Designing a minibinder against a Prosthecobacter double zinc ribbon protein

The chemical problem here is a mixed surface. The site on this double zinc ribbon protein from Prosthecobacter is mostly helical, with methionine, isoleucine and tyrosine lying among arginines and smaller polar groups. A binder has to cover the greasy parts without stranding the polar ones. All structures and binding effects below come from computation, not measurement.

Target sequence: MSAEATKLRSEIAEAEKRLAALESRPGLTPVIRHQIEKAKEGLRDMRIKLAGMEPRSTPPCHICGGKVPAGWLVCEACTREVPARLMMIWKSASHYHHAAAANKQPTIQLAERERLAAEAIYSHLRQHSSAIL

Starting binder: PSEEELARLSPEELARLIKRESDRAVAELRRRGDPEAAREVELNYAPVRAIVESGGAYSPEAKVKHVAHFLQFIRVMLA

In silico complex, binder last:
Amino acid sequence: MSAEATKLRSEIAEAEKRLAALESRPGLTPVIRHQIEKAKEGLRDMRIKLAGMEPRSTPPCHICGGKVPAGWLVCEACTREVPARLMMIWKSASHYHHAAAANKQPTIQLAERERLAAEAIYSHLRQHSSAIL
Amino acid sequence: PSEEELARLSPEELARLIKRESDRAVAELRRRGDPEAAREVELNYAPVRAIVESGGAYSPEAKVKHVAHFLQFIRVMLA
């Protein structure tokens, strides 16, 4: 682990503490909500930067920059906010895409369906989870 | 049905099952005024039908797994 990565992890931890303090304030005014949004954007950017410094890591969450477990689309926290229908549409598209690939069947349309289903999840999360709700 | 119950079905029985359940779900979702969910069921039926009707391209165990997944997909769409 590089010294730069260690320093960035410390900066991420400090930013996480600041965000938690903002989110715990009584009376979430529009100013405080805007500050929360900005803090989340900064955290996402730092996590993406850290992921680029570490070899062979999984890609960071497209929404918050957090760790994405193997085989998941987004991190655990974001996954909890995805409606069951959207999650199932994506799981099914992924399921048939990978089944076709494993059995040497045509994959182009199935891969496109998986991509579109993932984008629907990302669009939902951008609109409903972090900055606006 | 469980994967164990599905494993007892022939490919022809699996094909009839997924067709019946797809048609029922599509009709119900349209009746509820949810044509987008009905469309999703139709889109998911095509690949599972292709798997079941593939002959030897998929193992019997794989066919059962994909049918079970399709039935769960329908359950979620109807919830």

The binder has 79 residues, and every residue I name with a higher number belongs to the target. It docks mainly through helices 3 and 4. Each mutant is built on the best design so far and compared with it.

1. D34N and F70W. The binder's loop residue Asp34 forms a salt bridge with the target's Arg85, while Phe70 on helix 4 only grazes Tyr96. Binding under these swaps is predicted to be roughly preserved, and neither is kept. Asn34 and Trp70 make only glancing contact. Arg85 gains a hydrogen bond from the backbone of binder Ala79 but also a like-charged neighbor in Arg32, and His69 loses its bond to Ser92. The salt bridge may be dispensable, or the changes may offset one another.

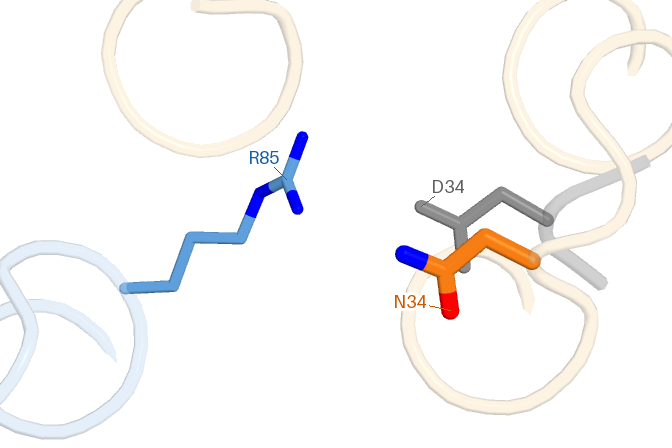
D34N beside the target's Arg85, with the old side chain gray, the new one orange and target residues blue. Throughout, dashed lines are the polar contacts of just the one model drawn; only those that persist from model to model count as bonds in the text.

2. L29W and P47W. Leu29 on helix 2 just reaches the target's Arg85, and Pro47 on helix 3 rests on Tyr96 and Leu110. The calculations indicate that this pair disfavors complex formation, so it is dropped. Trp29 packs on Arg85, Trp47 keeps the proline's partners, and binder Glu40 gains a salt bridge with Arg113. However, the backbone of Met77 loses its hydrogen bond to Arg85, so the added bulk may disturb the seating around that arginine.

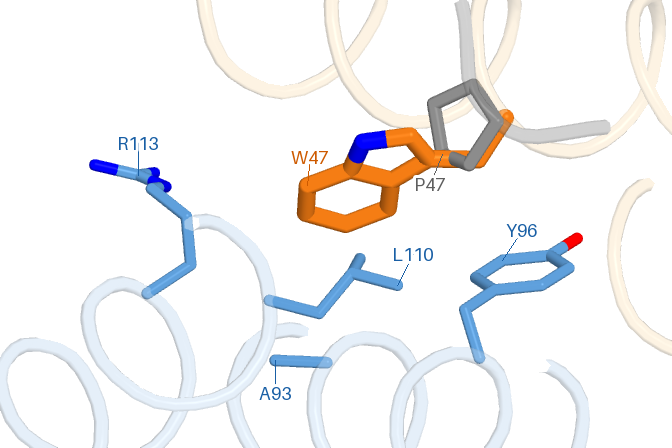
P47W with the target's Ala93, Tyr96, Leu110 and Arg113.

3. H69M and M77F, both on helix 4. His69 hydrogen-bonds to the target's Ser92 and packs on Ser92, His95 and Tyr96. Met77 lies against Arg85 and Ile89, with its backbone bonded to Arg85. With these swaps included, the binder is expected to outbind the starting design, and it becomes the best design so far. Met69 covers Met88, Ser92 and His95, while Phe77 keeps the old contacts. Binder Asn44 now packs on and bonds to Tyr96, though His66 loses a bond to His95. Better nonpolar coverage is a plausible reason, but I can't divide the credit.

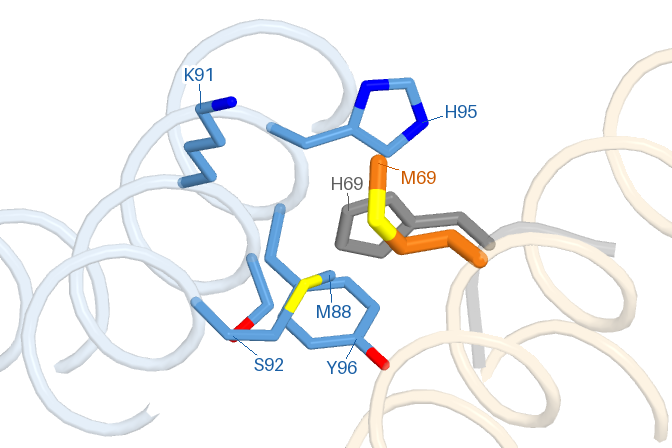
H69M with the target's Met88, Lys91, Ser92, His95 and Tyr96.

4. E40H and P47H, both on helix 3. Glu40 sits against the target's Ile89, and Pro47 against Tyr96. The thing to know about this pair is that it strengthens the modelled interaction, so both swaps carry forward. His40 stays on Ile89, and His47 touches Leu110 as well as Tyr96. Binder Phe73 picks up Ser92, while Ile51 leaves Tyr96. A largely neutral ring may suit an isoleucine neighbor better than a carboxylate does, though either swap could be responsible.

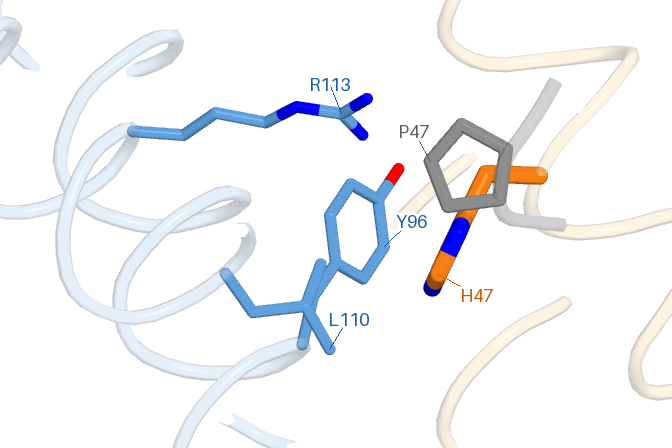
P47H with the target's Tyr96, Leu110 and Arg113.

5. V76L and F77Y. Near the end of helix 4, Val76 nestles against the target's Ala84, Arg85 and Met88, and Phe77 covers Arg85 and Ile89. Model output for these swaps: severely impaired binding, so neither stays. No reliable docking arrangement emerges. A longer side chain at 76 could crowd the helix, or a hydroxyl at 77 could be poorly accommodated, but there are no contacts to check.

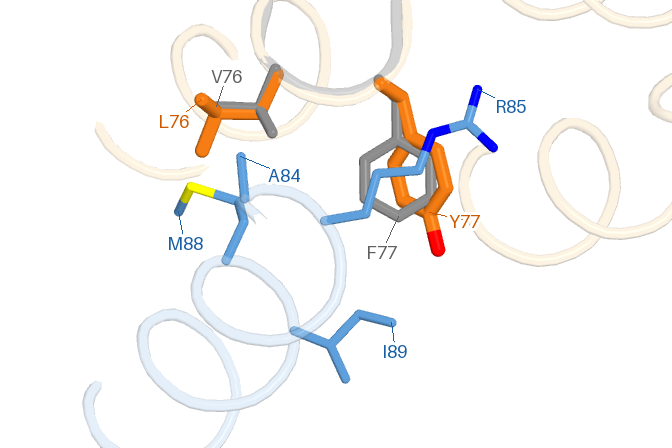
V76L and F77Y laid onto the earlier design's pose, with the target's Ala84, Arg85, Met88 and Ile89.

6. D34S and F77I. Asp34 pairs with the target's Arg85, and Phe77 packs on that arginine and Ile89. Binding under these swaps is predicted to be greatly impaired, and they are discarded. The model cannot settle on a placement. Since mutant 1 tolerates losing the salt bridge, I suspect Ile77, whose branched shape is a poor copy of a flat ring.

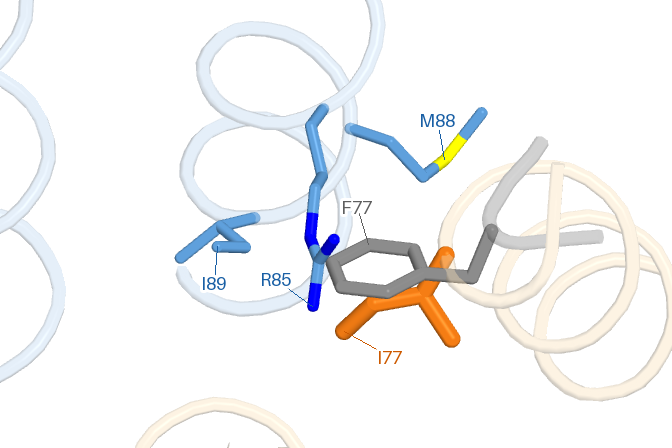
F77I with the target's Arg85, Met88 and Ile89.

7. L29M and F77G. Leu29 is at the fringe of the target's Arg85, whereas Phe77 sits squarely on Arg85 and Ile89. The calculations indicate that this pair strongly disfavors complex formation, so it is set aside. The pose is again uncertain. Glycine removes the packing side chain and tends to destabilize helices, which makes it the likelier culprit.

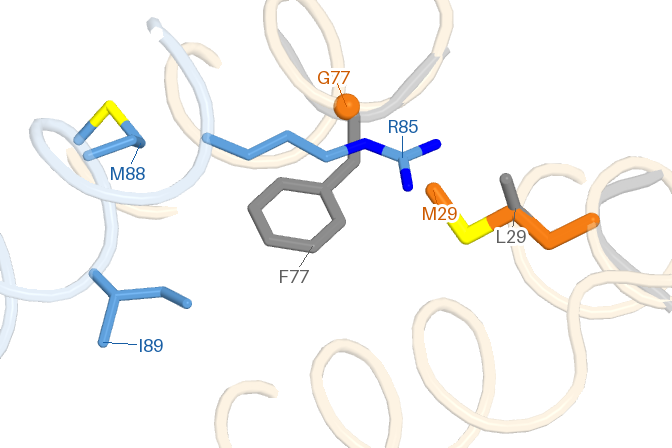
F77G and L29M laid onto the earlier design's pose, with the target's Arg85, Met88 and Ile89.

8. F77W alone. Phe77 supplies packing on the target's Arg85 and Ile89, plus the backbone bond to Arg85. With this swap included, the binder is expected to fall far behind the best design so far, and Phe77 stays. There is no trustworthy pose, but this time the effect belongs to one position. Being aromatic is apparently not enough, and the larger indole may fit poorly in this design.

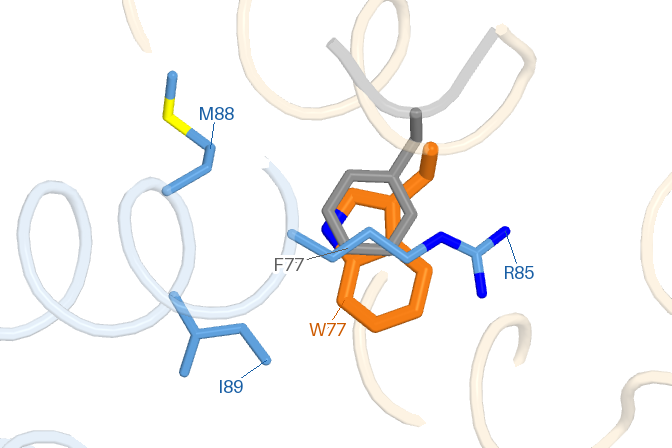
F77W with the target's Arg85, Met88 and Ile89.

9. H47I and V76M. His47 touches the target's Tyr96 and Leu110, and Val76 touches Ala84, Arg85 and Met88. The thing to know about this pair is that it sharply weakens the predicted interaction, so it is dropped. No convincing complex forms in the model. Lengthening residue 76 is a feature shared with mutant 5, although Ile47 could also contribute.

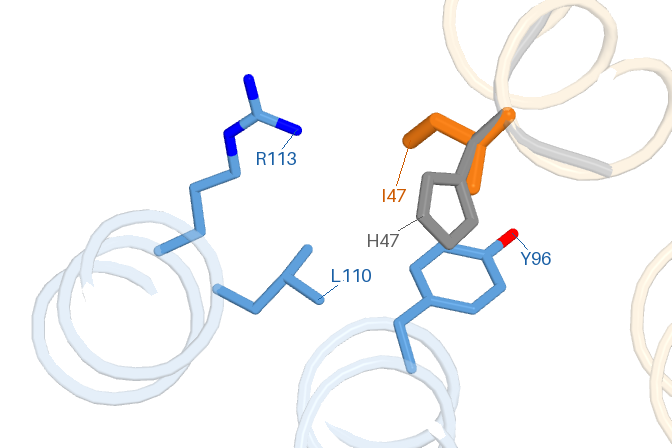
H47I laid onto the earlier design's pose, with the target's Tyr96, Leu110 and Arg113.

10. M69F and F77M. Met69 lies across the target's Met88, Ser92 and His95, with Phe77 on Arg85 and Ile89. Model output for these swaps: much poorer binding, and neither is kept. Phe69 adds Lys91, Met77 retains the phenylalanine's partners, and binder His47 bonds to Arg113. However, the Asn44 bond to Tyr96 disappears, as does packing of Val48 on Tyr96 and Tyr58 on Ala99. A rigid ring at 69 may shift the fit, and undoing M77F may cost something too.

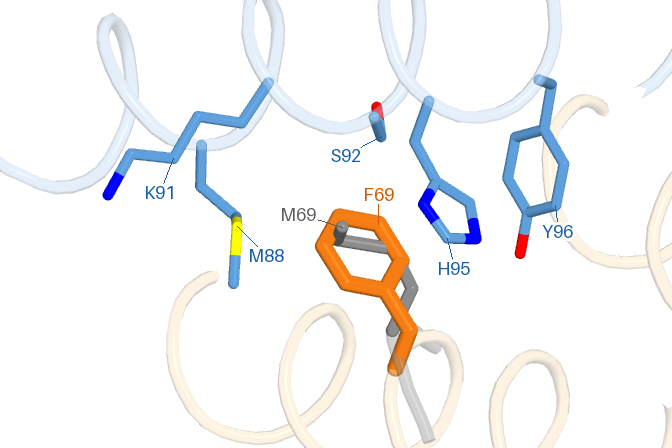
M69F with the target's Met88, Lys91, Ser92, His95 and Tyr96.

11. K65G and V76Y, both on helix 4. Lys65 brushes the target's His95, and Val76 sits against Ala84, Arg85 and Met88. Binding under these swaps is predicted to be heavily impaired, so both are discarded. Gly65 has no lasting contact. Tyr76 keeps the valine's partners and bonds to the Arg85 backbone, and binder Glu36 gains a salt bridge with Arg85. Farther away, Asn44 loses its Tyr96 bond and Tyr58 leaves Ala99 and Ala100. Bulk at 76 may tilt the binder, or glycine may loosen its helix.

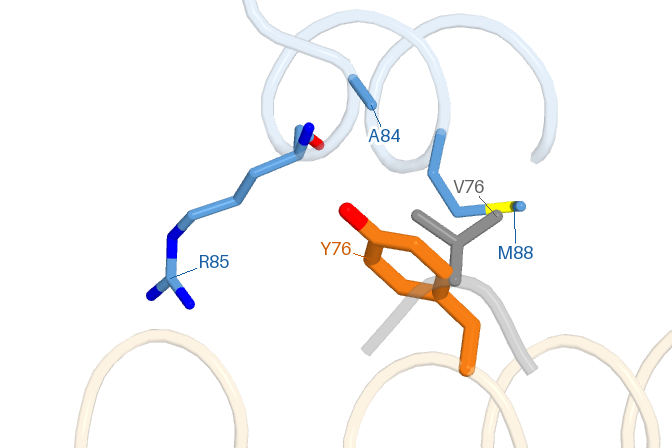
V76Y with the target's Ala84, Arg85 and Met88.

12. L29F and A57M. Leu29 skims the target's Arg85, and the loop residue Ala57 skims Asn103 and Gln105. The calculations indicate that this pair strongly disfavors complex formation, and it is not carried forward. Phe29 remains peripheral, while Met57 packs on Asn103 and Gln105. The binder's Tyr58 gains a bond to the Ala99 backbone but loses Ala100 and Gln105, and Asn44 loses its Tyr96 bond. Met57 may be competing with its neighbor for the same surface.

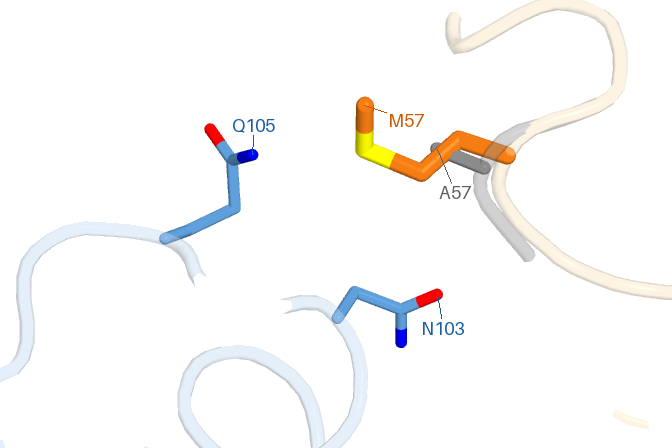
A57M with the target's Asn103 and Gln105, showing the old binder laid onto the new pose.

13. H66S alone. His66 on helix 4 hydrogen-bonds to the target's His95 and packs on His95 and Tyr96. With this swap included, the binder is expected to outbind the best design so far, and it takes that place. Ser66 keeps the hydrogen bond without the ring's packing, and binder Ile51 returns to Tyr96. My reading is that the small hydroxyl does the polar job while leaving room for helix 3 to settle.

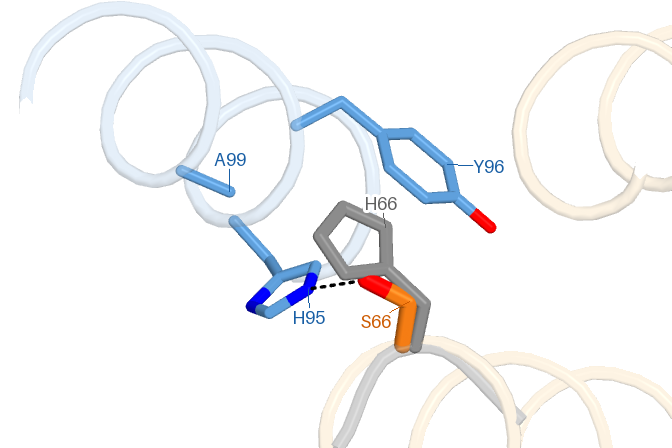
H66S with the target's His95, Tyr96 and Ala99.

14. H47P alone, restoring the starting residue. His47 now packs on the target's Tyr96 and Arg113 and hydrogen-bonds to Arg113. The thing to know about this swap is that it leaves the predicted interaction about where it was, so His47 stays. Pro47 touches only Tyr96, and binder Met69 loses Lys91. The Arg113 bond seems to be worth little. That hints at His40 as the useful half of mutant 4, though the background has since changed.

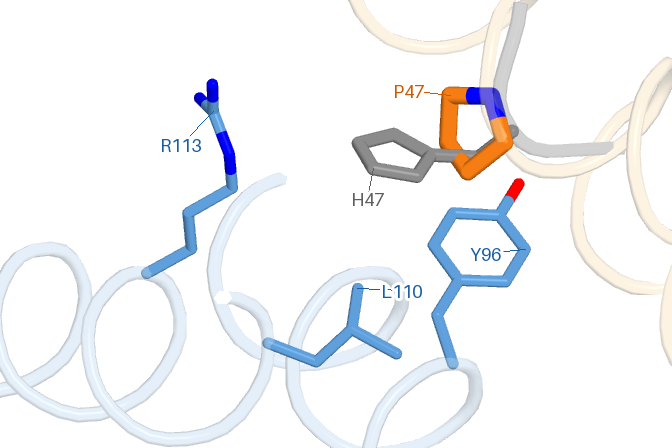
H47P with the target's Tyr96, Leu110 and Arg113.

15. H40Y and N44Y. On helix 3, His40 rests on the target's Ile89, while Asn44 bonds to Ser92 and Tyr96 and packs on Tyr96. Model output for these swaps: greatly impaired binding, so neither stays. The binder shifts. Tyr40 spreads over Ile89, Ser92 and Ala93, bonding to Ser92 and the Ala93 backbone, and Tyr44 lands on Leu86 and Ala120. Val48 leaves Tyr96, and Tyr58 leaves Ala99 and Ala100. Two large rings probably cannot fit the original arrangement.

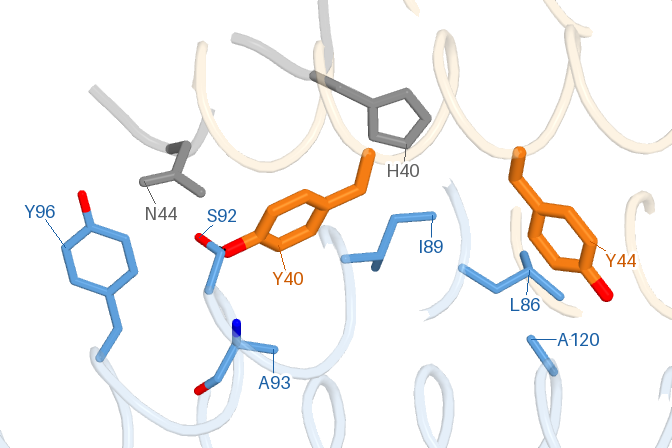
H40Y and N44Y with the target's Leu86, Ile89, Ser92, Ala93, Tyr96 and Ala120.

16. Y58N and F77W. The loop residue Tyr58 covers the target's Ala99, Ala100, Asn103 and Gln105, and Phe77 covers Arg85 and Ile89. Binding under these swaps is predicted to be impaired, and they are dropped. Asn58 offers a hydrogen bond to Asn103 in place of broad packing, while binder Ser59 loses its backbone bond there and Val48 leaves Tyr96. Trp77 does dock this time, adding Met88, so its effect seems to depend on context. Either swap could account for the decline.

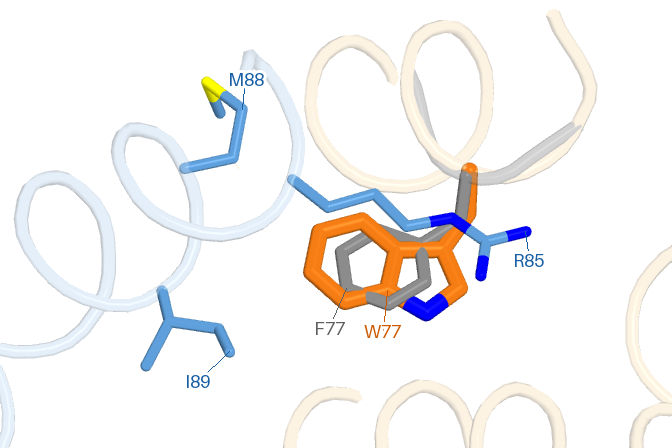
F77W with the target's Arg85, Met88 and Ile89.

17. V48W and V76M. Val48 on helix 3 packs on the target's Tyr96, and Val76 on Ala84, Arg85 and Met88. The calculations indicate that this pair strongly disfavors complex formation, so both valines stay. Trp48 hardly reaches Tyr96, and Met76 loses Arg85. Both larger side chains make less contact, which suggests that these spots suit compact residues.

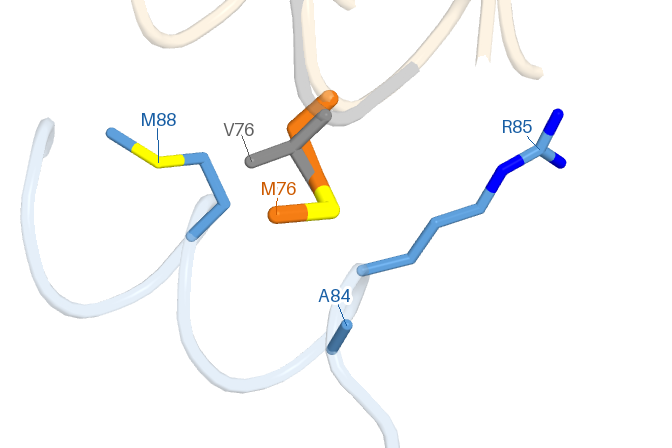
V76M with the target's Ala84, Arg85 and Met88.

The overall best is mutant 13, carrying E40H, P47H, H66S, H69M and M77F. It is predicted to bind far better than the starting design, with a confidently modelled interface.

Final binder: PSEEELARLSPEELARLIKRESDRAVAELRRRGDPEAARHVELNYAHVRAIVESGGAYSPEAKVKSVAMFLQFIRVFLA

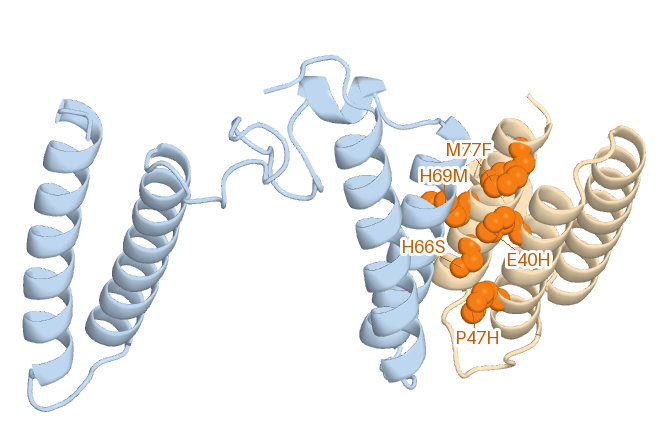
The whole final complex, with the target pale blue, the binder pale orange and side chains that differ from the start as orange spheres.

So what does this target want? The predictions favor a nonpolar face on binder helix 4: Phe77 against the target's Arg85 and Ile89, compact Val76 by Ala84 and Met88, Phe73 over Met88, Ile89 and Ser92, and flexible Met69 along Lys91, Ser92 and His95. At 66 they favor a small hydrogen-bonding side chain facing His95.

On helix 3, the favored design has His40 on Ile89, Asn44 bonding to Ser92 and Tyr96, and Val48 and Ile51 packing on Tyr96. Position 47 accepts histidine or proline. In the loop, Tyr58 supplies a broad ring over the stretch from Ala99 to Gln105. The salt bridge from Asp34 to Arg85 appears less important.

The predictions argue against replacing Phe77 or enlarging Val76, although those swaps were mostly tested in pairs. They also discourage adding bulk just to gain local contacts, since several such mutants lose the Asn44 bond to Tyr96 or part of the Tyr58 packing and fare much worse in the model.